# Reading side-chain replacements in an antibody against a DUF2442 protein

The target, a bacterial DUF2442 domain-containing protein: MRIAELHPQPDWVLSIVSEDGRVGRFDVTPYLEYEAFEELRDHGEFIKVINGGYFVEWECGADLSADTIEAQWKVVGKAEQQNTV

The starting antibody Fv: VH: EVQLVESGGALVQPGRSLRLSCAASGFSFSVSSMHWVRQAPGKGLEWVSGINNDGSKTGYADSVKGRFTISRDNAKNSLYLQVNSLRAEDTALYYCVKGGIIVPDESDSFIYTNYWGQGTLVTVSS VL: DIVMTQFPLSLPVTPGEPASISCRSSQSLLDDDGYYYLDWYLQKPGQSPQLLIYLASYRDSGVPDRFSGSGSGTDFTLKISRVEAEDVGVYYCMQSLKPRTFGQGTRLEIK

Predicted structure:
Amino acid sequence: MRIAELHPQPDWVLSIVSEDGRVGRFDVTPYLEYEAFEELRDHGEFIKVINGGYFVEWECGADLSADTIEAQWKVVGKAEQQNTV
Amino acid sequence: EVQLVESGGALVQPGRSLRLSCAASGFSFSVSSMHWVRQAPGKGLEWVSGINNDGSKTGYADSVKGRFTISRDNAKNSLYLQVNSLRAEDTALYYCVKGGIIVPDESDSFIYTNYWGQGTLVTVSS
Amino acid sequence: DIVMTQFPLSLPVTPGEPASISCRSSQSLLDDDGYYYLDWYLQKPGQSPQLLIYLASYRDSGVPDRFSGSGSGTDFTLKISRVEAEDVGVYYCMQSLKPRTFGQGTRLEIK
Repeated sequence: MRIAELHPQPDWVLSIVSEDGRVGRFDVTPYLEYEAFEELRDHGEFIKVINGGYFVEWECGADLSADTIEAQWKVVGKAEQQNTV
Repeated sequence: EVQLVESGGALVQPGRSLRLSCAASGFSFSVSSMHWVRQAPGKGLEWVSGINNDGSKTGYADSVKGRFTISRDNAKNSLYLQVNSLRAEDTALYYCVKGGIIVPDESDSFIYTNYWGQGTLVTVSS
Repeated sequence: DIVMTQFPLSLPVTPGEPASISCRSSQSLLDDDGYYYLDWYLQKPGQSPQLLIYLASYRDSGVPDRFSGSGSGTDFTLKISRVEAEDVGVYYCMQSLKPRTFGQGTRLEIK
């Protein structure tokens, strides 16, 4: 999966639009118990997430592959398609 | 911030052609469907044409089939409408419209919105 | 094409009064994903249309909660619980299940 848009949410969720048009929500909360991610318990650090296309990363060194996200995310929507074809 | 800027509208004689353009920014253009919607002076909204994200699928209103061609260039973040064989009834303000990202959850609605440009005016008069 | 019929076409209201606009489609707007592909737009005087409601009942970002959408199948309603002066304009329903078609518009005015 390649990530087209990345939107951090107040509840430690990443709202993600994939390049193929799927929209999903990925809950980062379970990761906050791991040492590499503990700085993200500060929401101000969580929102500084960077879209790497095939991964997401934070300045603190935490990262998640797009494949890991795709395996666990909840698909909740899709980009509006041209409905007339 | 999403921006859609239409151009190419003009005053032309019947039977002439125009190329309408829409420059897009502030969103991932290549994942969105794009549309042209027109509004004749003092009239309602009419969908004219639509194109899916990669341009592999297009649609047209019956009133413009065979005369209008929609296209997109995802490398340039641009949408186009070639309008041929123009008639008096094609006189309208032509809007560029971004398809939304549909999430059935109002708490997330701020991640996406469909957007309309300001329109470009096509006037067909003899 | 799916024909969209709005009523009333003209809706004069007293400020603070509720308003209700109806939209009927010539066929069901239900998709296989379980949602009704019906949007509501407001075009204020001199402006481009703006989305109010998507998927029949979901408010777009920044839309006041006095606006609500409901309905199913072929019959849909937009309600404004208390009309304000800023709500003046033309309201359109639109379906996106098939090639997009709009209703004729409902002009809301203060009387």

The site spans strand residues, including Glu5, His7, Val17, Val23, Arg25 and Val76 to Ala79, and loop residues, including Glu80 to Val85. Antibody residues carry H: (heavy) or L: (light), target residues have no prefix, and numbering is sequential along each chain. Nothing here is measured: structures and outcomes alike are computed. Each candidate is made from, and compared with, the current lead, initially the starting design.

## H:P104I

H:Pro104, in CDR-H3, only grazes Val76. What does a branched hydrophobic side chain do here?

Predicted binding is reduced. No reliable pose emerges, and so faint an original contact does not explain why.

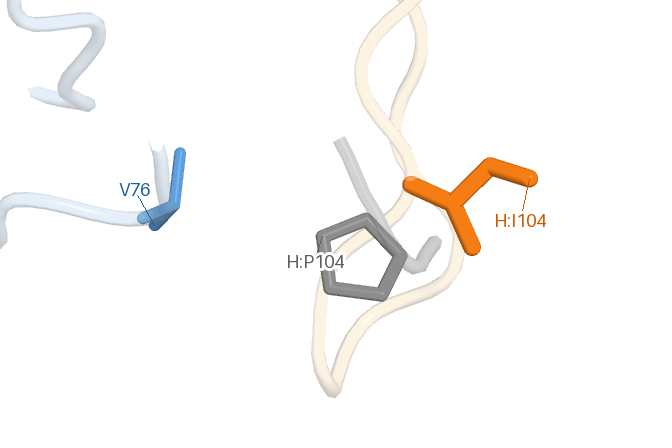
H:P104I near Val76, with the old side chain gray, the new one orange and target residues blue. These views use one predicted model apiece and draw its polar contacts as dashes; the description keeps to bonds found in a majority of the models.

## H:D108E

H:Asp108, in CDR-H3, forms a salt bridge with Arg25. Does the acid's length matter?

Predicted binding is essentially unchanged, and the current lead stays. Glutamate makes no lasting target contact, suggesting that this bridge is dispensable.

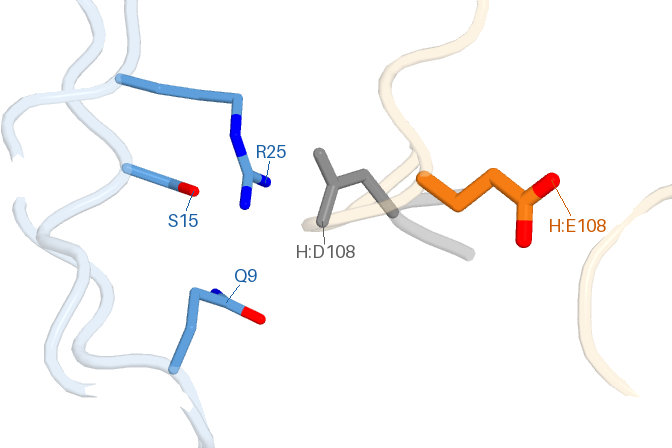
H:D108E with Gln9, Ser15 and Arg25.

## L:L97D

L:Leu97, in CDR-L3, has no regular contact with the target. What happens when it becomes an acid?

The replacement reduces predicted binding and leaves the pose uncertain. Leucine may support its own loop in a way a charged group cannot.

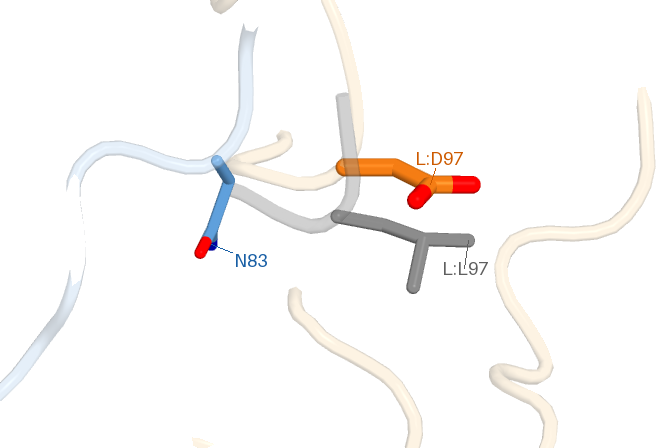
L:L97D near Asn83, overlaid on the earlier design's pose.

## H:P104D

How does aspartate fare in place of H:Pro104, at its light contact with Val76?

Predicted binding is reduced, with no dependable pose. As with isoleucine, the contacts leave the cause open.

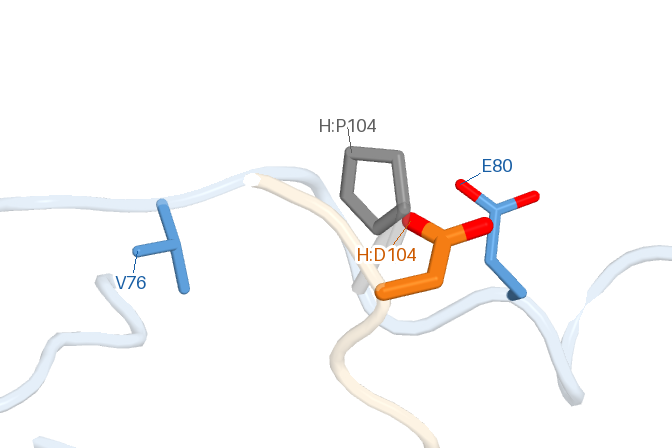
H:P104D with Val76 and Glu80.

## L:R100E

L:Arg100, in CDR-L3, pairs with Glu80 in a salt bridge. What follows from reversing its charge?

The candidate has reduced predicted binding and no trustworthy pose. An attraction to Glu80 probably becomes a repulsion.

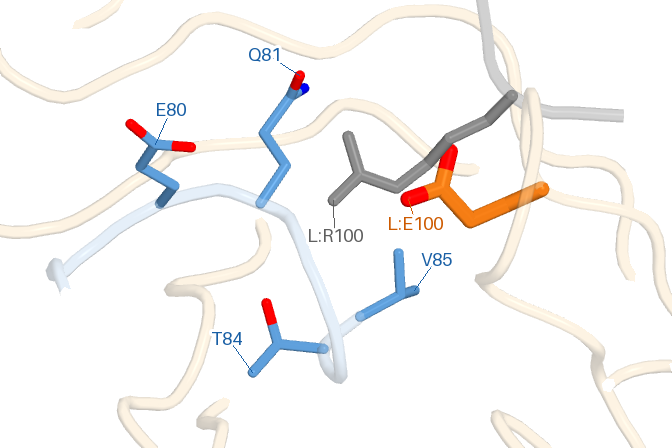
L:R100E with Glu80, Gln81, Thr84 and Val85.

## L:K98Y

L:Lys98, also in CDR-L3, brushes Thr84. How does an aromatic ring compare?

Predicted binding is reduced, and the complex cannot be placed reliably. Added bulk or lost charge could be responsible; the contacts do not say.

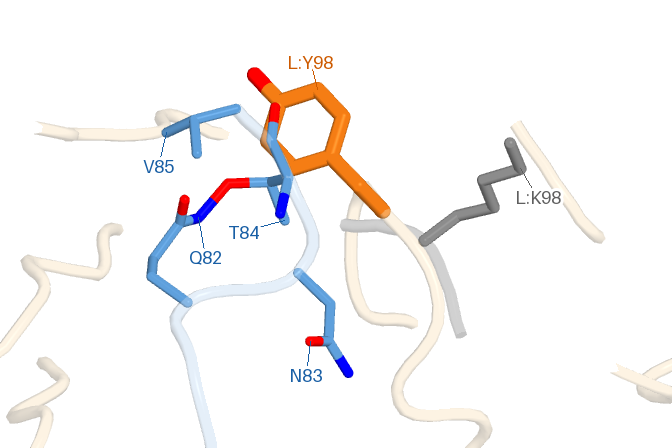
L:K98Y beside Gln82 to Val85, overlaid on the earlier design's pose.

## H:I101L

H:Ile101, in CDR-H3, rests against Val17, Val23 and Ala79. Does moving the side chain's branch point make a difference?

Predicted binding is improved, and this becomes the current lead. Leucine keeps Val23 and Ala79 but lets go of Val17. The gain may come from an easier fit on this hydrophobic patch, or less strain in the loop.

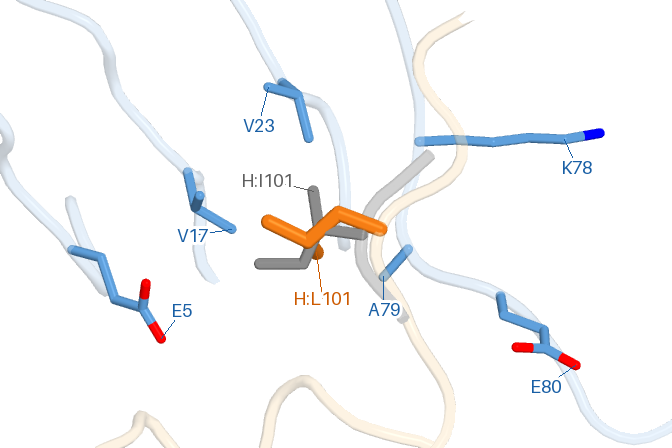
H:I101L with Val17, Val23, Ala79 and nearby target residues.

## H:P104Y

What does tyrosine make of the spot where H:Pro104 skims Val76?

Predicted binding is about the same, so proline stays. H:Tyr104 lies against Gly77 and forms a backbone-to-backbone hydrogen bond with Val76, while H:Val103 loses contact with Val23. These changes may cancel; evidently proline is not the only residue tolerated.

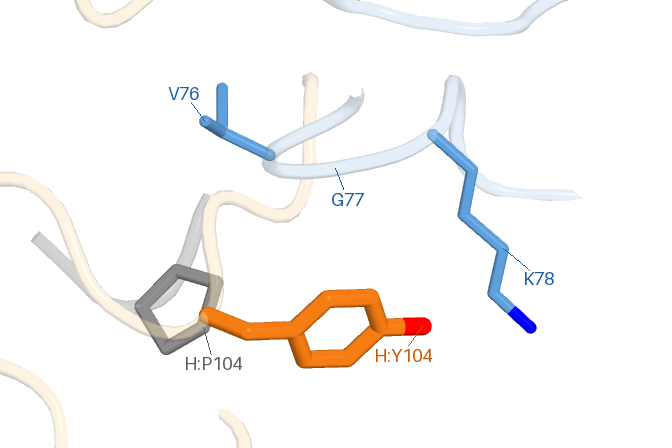
H:P104Y with Val76, Gly77 and Lys78.

## H:S33A

H:Ser33, in CDR-H1, hydrogen-bonds to the backbone of Glu80 and leans on Gln81. What is the effect of removing its hydroxyl?

This improves predicted binding, and the current lead now carries H:S33A/I101L. Alanine only just reaches Glu80, but H:His35 gains a hydrogen bond to that residue, H:Ile102 settles against Lys78, and H:Asp108 against Arg25. The smaller side chain probably lets its neighbors seat better, outweighing the lost bond.

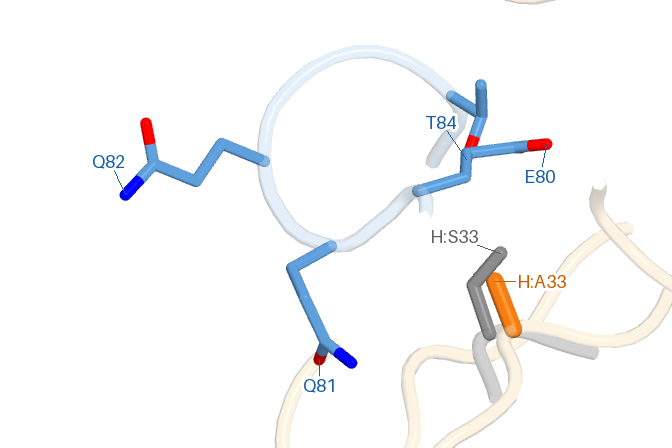
H:S33A with Glu80, Gln81, Gln82 and Thr84.

## H:V103G

H:Val103, in CDR-H3, nestles against Val23 and Val76. How does the loop respond to glycine?

Predicted binding is sharply reduced, with no credible pose. Glycine removes the hydrophobic contact and likely loosens the loop too.

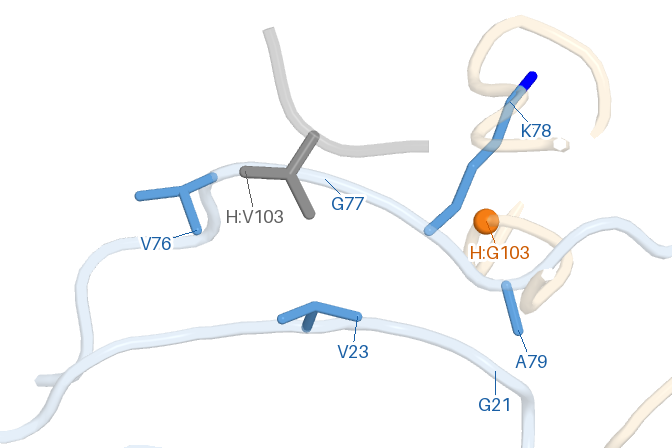
H:V103G with Val23, Val76 and nearby target residues, overlaid on the earlier design's pose.

## H:I102D

H:Ile102, in CDR-H3, shares a backbone hydrogen bond with Lys78 and lies against Lys78 and Glu80. How does an acid do between these opposite charges?

It greatly reduces predicted binding, and the pose is unresolved. Aspartate probably fails to replace the packing against those long side chains, and Glu80 may repel it.

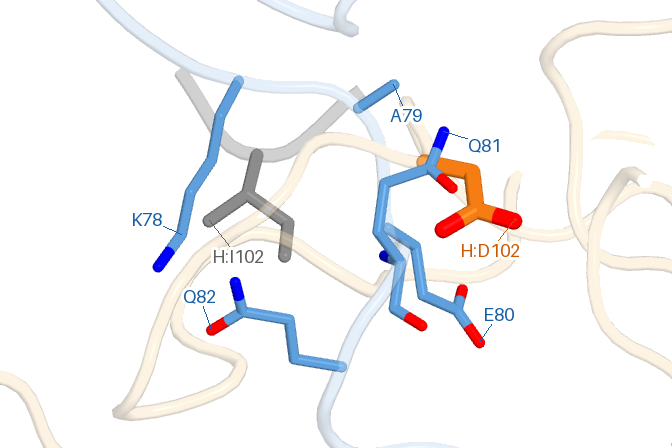
H:I102D beside Lys78 to Gln82, overlaid on the earlier design's pose.

## H:A33R

H:Ala33 makes slight contact with Glu80. What happens with a positive arginine beside that acid?

Predicted binding is much reduced, without a reliable pose. Given that alanine also outperforms serine, space here seems to matter more than charge pairing.

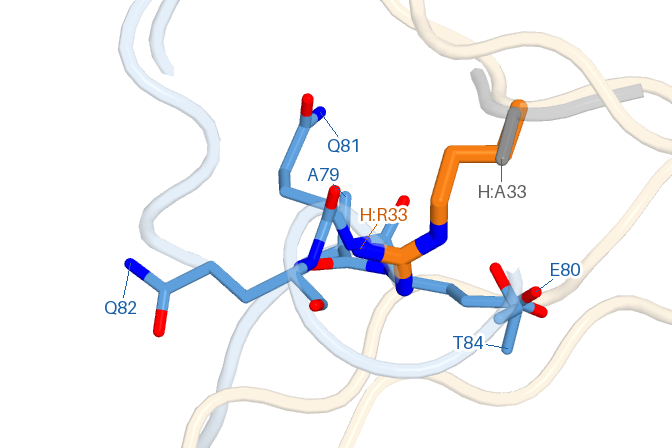
H:A33R with Ala79 to Gln82 and Thr84, overlaid on the earlier design's pose.

## L:L97T

In the current lead, L:Leu97 grazes Asn83. How does a small, uncharged polar residue compare?

The candidate shows greatly reduced predicted binding and no firm pose. Both polar replacements here fare worse, hinting that leucine's hydrophobic bulk shapes CDR-L3, though its target contacts explain little.

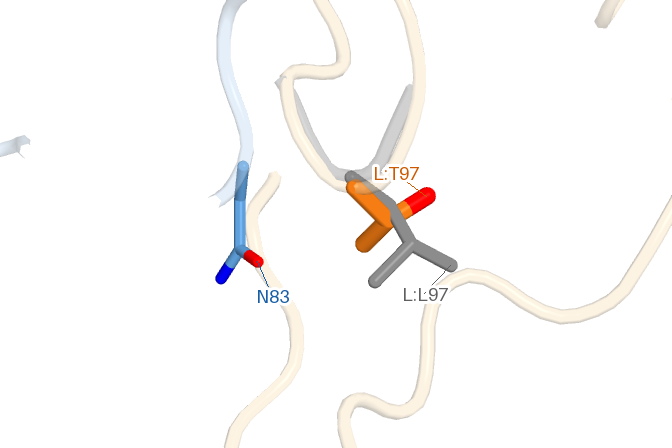
L:L97T near Asn83, overlaid on the earlier design's pose.

## H:S28G

H:Ser28, in CDR-H1, sits against Ala4 and Glu5 and hydrogen-bonds to Glu5 through its backbone. What changes without the side chain?

Predicted binding is heavily reduced. The backbone bond survives, but the pose shifts: H:Val31 meets Ala4 and Val17, and H:Lys98 forms a salt bridge with Glu5, while H:His35 and H:Gly100 lose their hydrogen bonds to Glu80. The new contacts apparently cannot make up for that anchor.

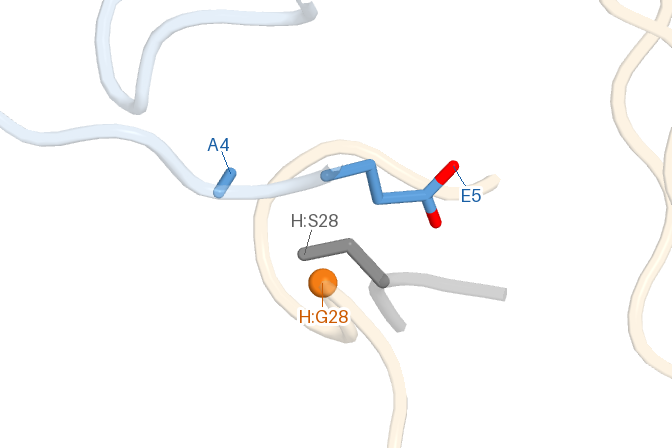
H:S28G with Ala4 and Glu5.

## H:N53S

H:Asn53, in CDR-H2, lies against Gln81. What does a shorter polar side chain do?

Predicted binding ends up much reduced. Serine scarcely reaches Gln81, and a salt bridge between L:Asp33 and Lys78 disappears. Asparagine's reach may help hold this stretch of the target in place.

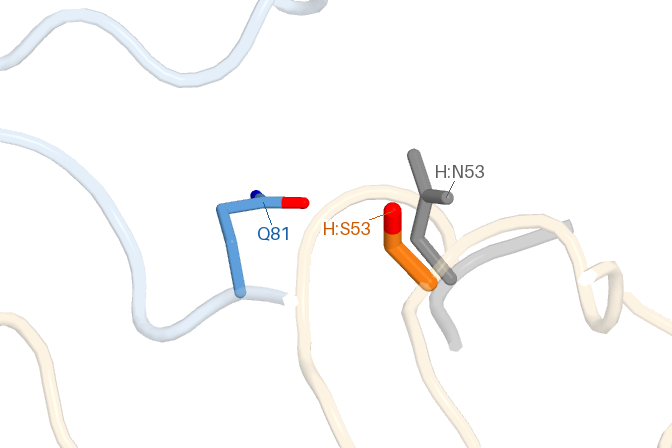
H:N53S with Gln81.

## H:S32Y

H:Ser32, in CDR-H1, has no persistent target contact. How does tyrosine behave here?

Predicted binding is greatly improved, and the replacement joins the current lead. H:Tyr32 both rests on Glu5 and hydrogen-bonds to it. The ring likely spans a gap that serine cannot, delivering a hydroxyl to the acid.

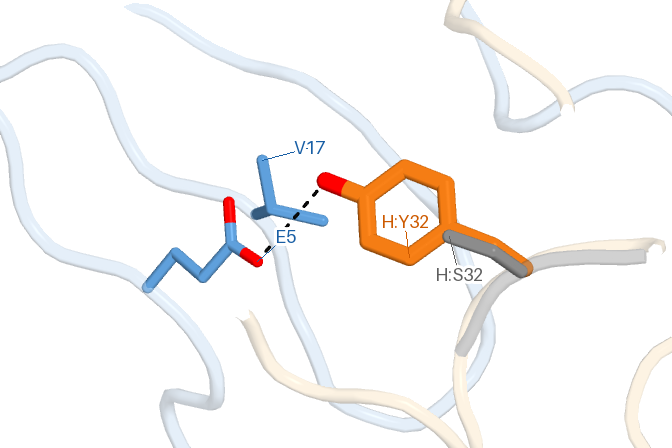
H:S32Y with Glu5 and Val17.

## H:D108P

H:Asp108 now lies against Arg25 as well as forming their salt bridge. What does proline bring?

Predicted binding is reduced, so aspartate stays. Proline holds no steady target contact, and H:Ser28 loses touch with Ala4. Since glutamate drops the bridge without penalty in an earlier lead, proline's backbone constraint may be the larger problem.

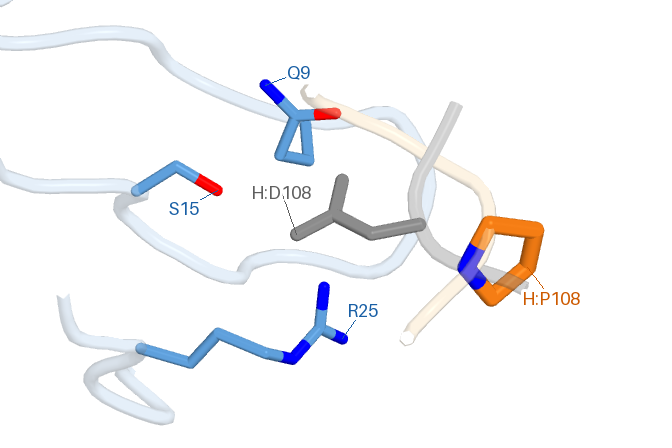
H:D108P with Gln9, Ser15 and Arg25.

## What this target wants from a binder

The best design carries H:S32Y/S33A/I101L. Its predicted binding is greatly improved over the start, and its interface is modelled with confidence.

Its sequence: VH: EVQLVESGGALVQPGRSLRLSCAASGFSFSVYAMHWVRQAPGKGLEWVSGINNDGSKTGYADSVKGRFTISRDNAKNSLYLQVNSLRAEDTALYYCVKGGLIVPDESDSFIYTNYWGQGTLVTVSS VL: DIVMTQFPLSLPVTPGEPASISCRSSQSLLDDDGYYYLDWYLQKPGQSPQLLIYLASYRDSGVPDRFSGSGSGTDFTLKISRVEAEDVGVYYCMQSLKPRTFGQGTRLEIK

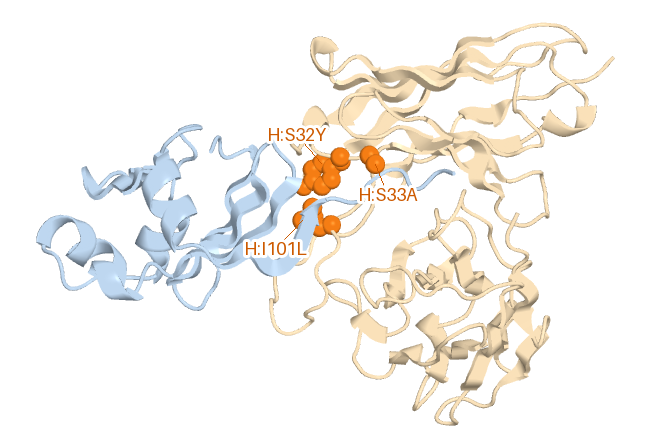
The whole final complex, with the target pale blue, the binder pale orange and side chains that differ from the start as orange spheres.

The predictions favor a firm hold on Glu80, through the H:Gly100 backbone, a hydrogen bond from H:His35 and the positive charge of L:Arg100, with a small alanine at H:33 beside it. At Glu5 they favor tyrosine at H:32, offering a ring and a hydroxyl, with serine kept at H:28.

In CDR-H3 they favor hydrophobic side chains: H:Leu101 against Ala79, H:Ile102 along Lys78, and H:Val103 against Val23 and Val76. H:Phe110 and H:Tyr112 cover His7 in the final model, though neither is varied. H:Asn53, L:Leu97 and L:Lys98 are best retained, while H:104 accepts proline or tyrosine and H:108 either acid.

The predictions disfavor acids at L:100 and H:102 near Glu80, bulk at H:33, glycine at H:28 or H:103, polar residues at L:97, isoleucine or aspartate at H:104, and proline at H:108.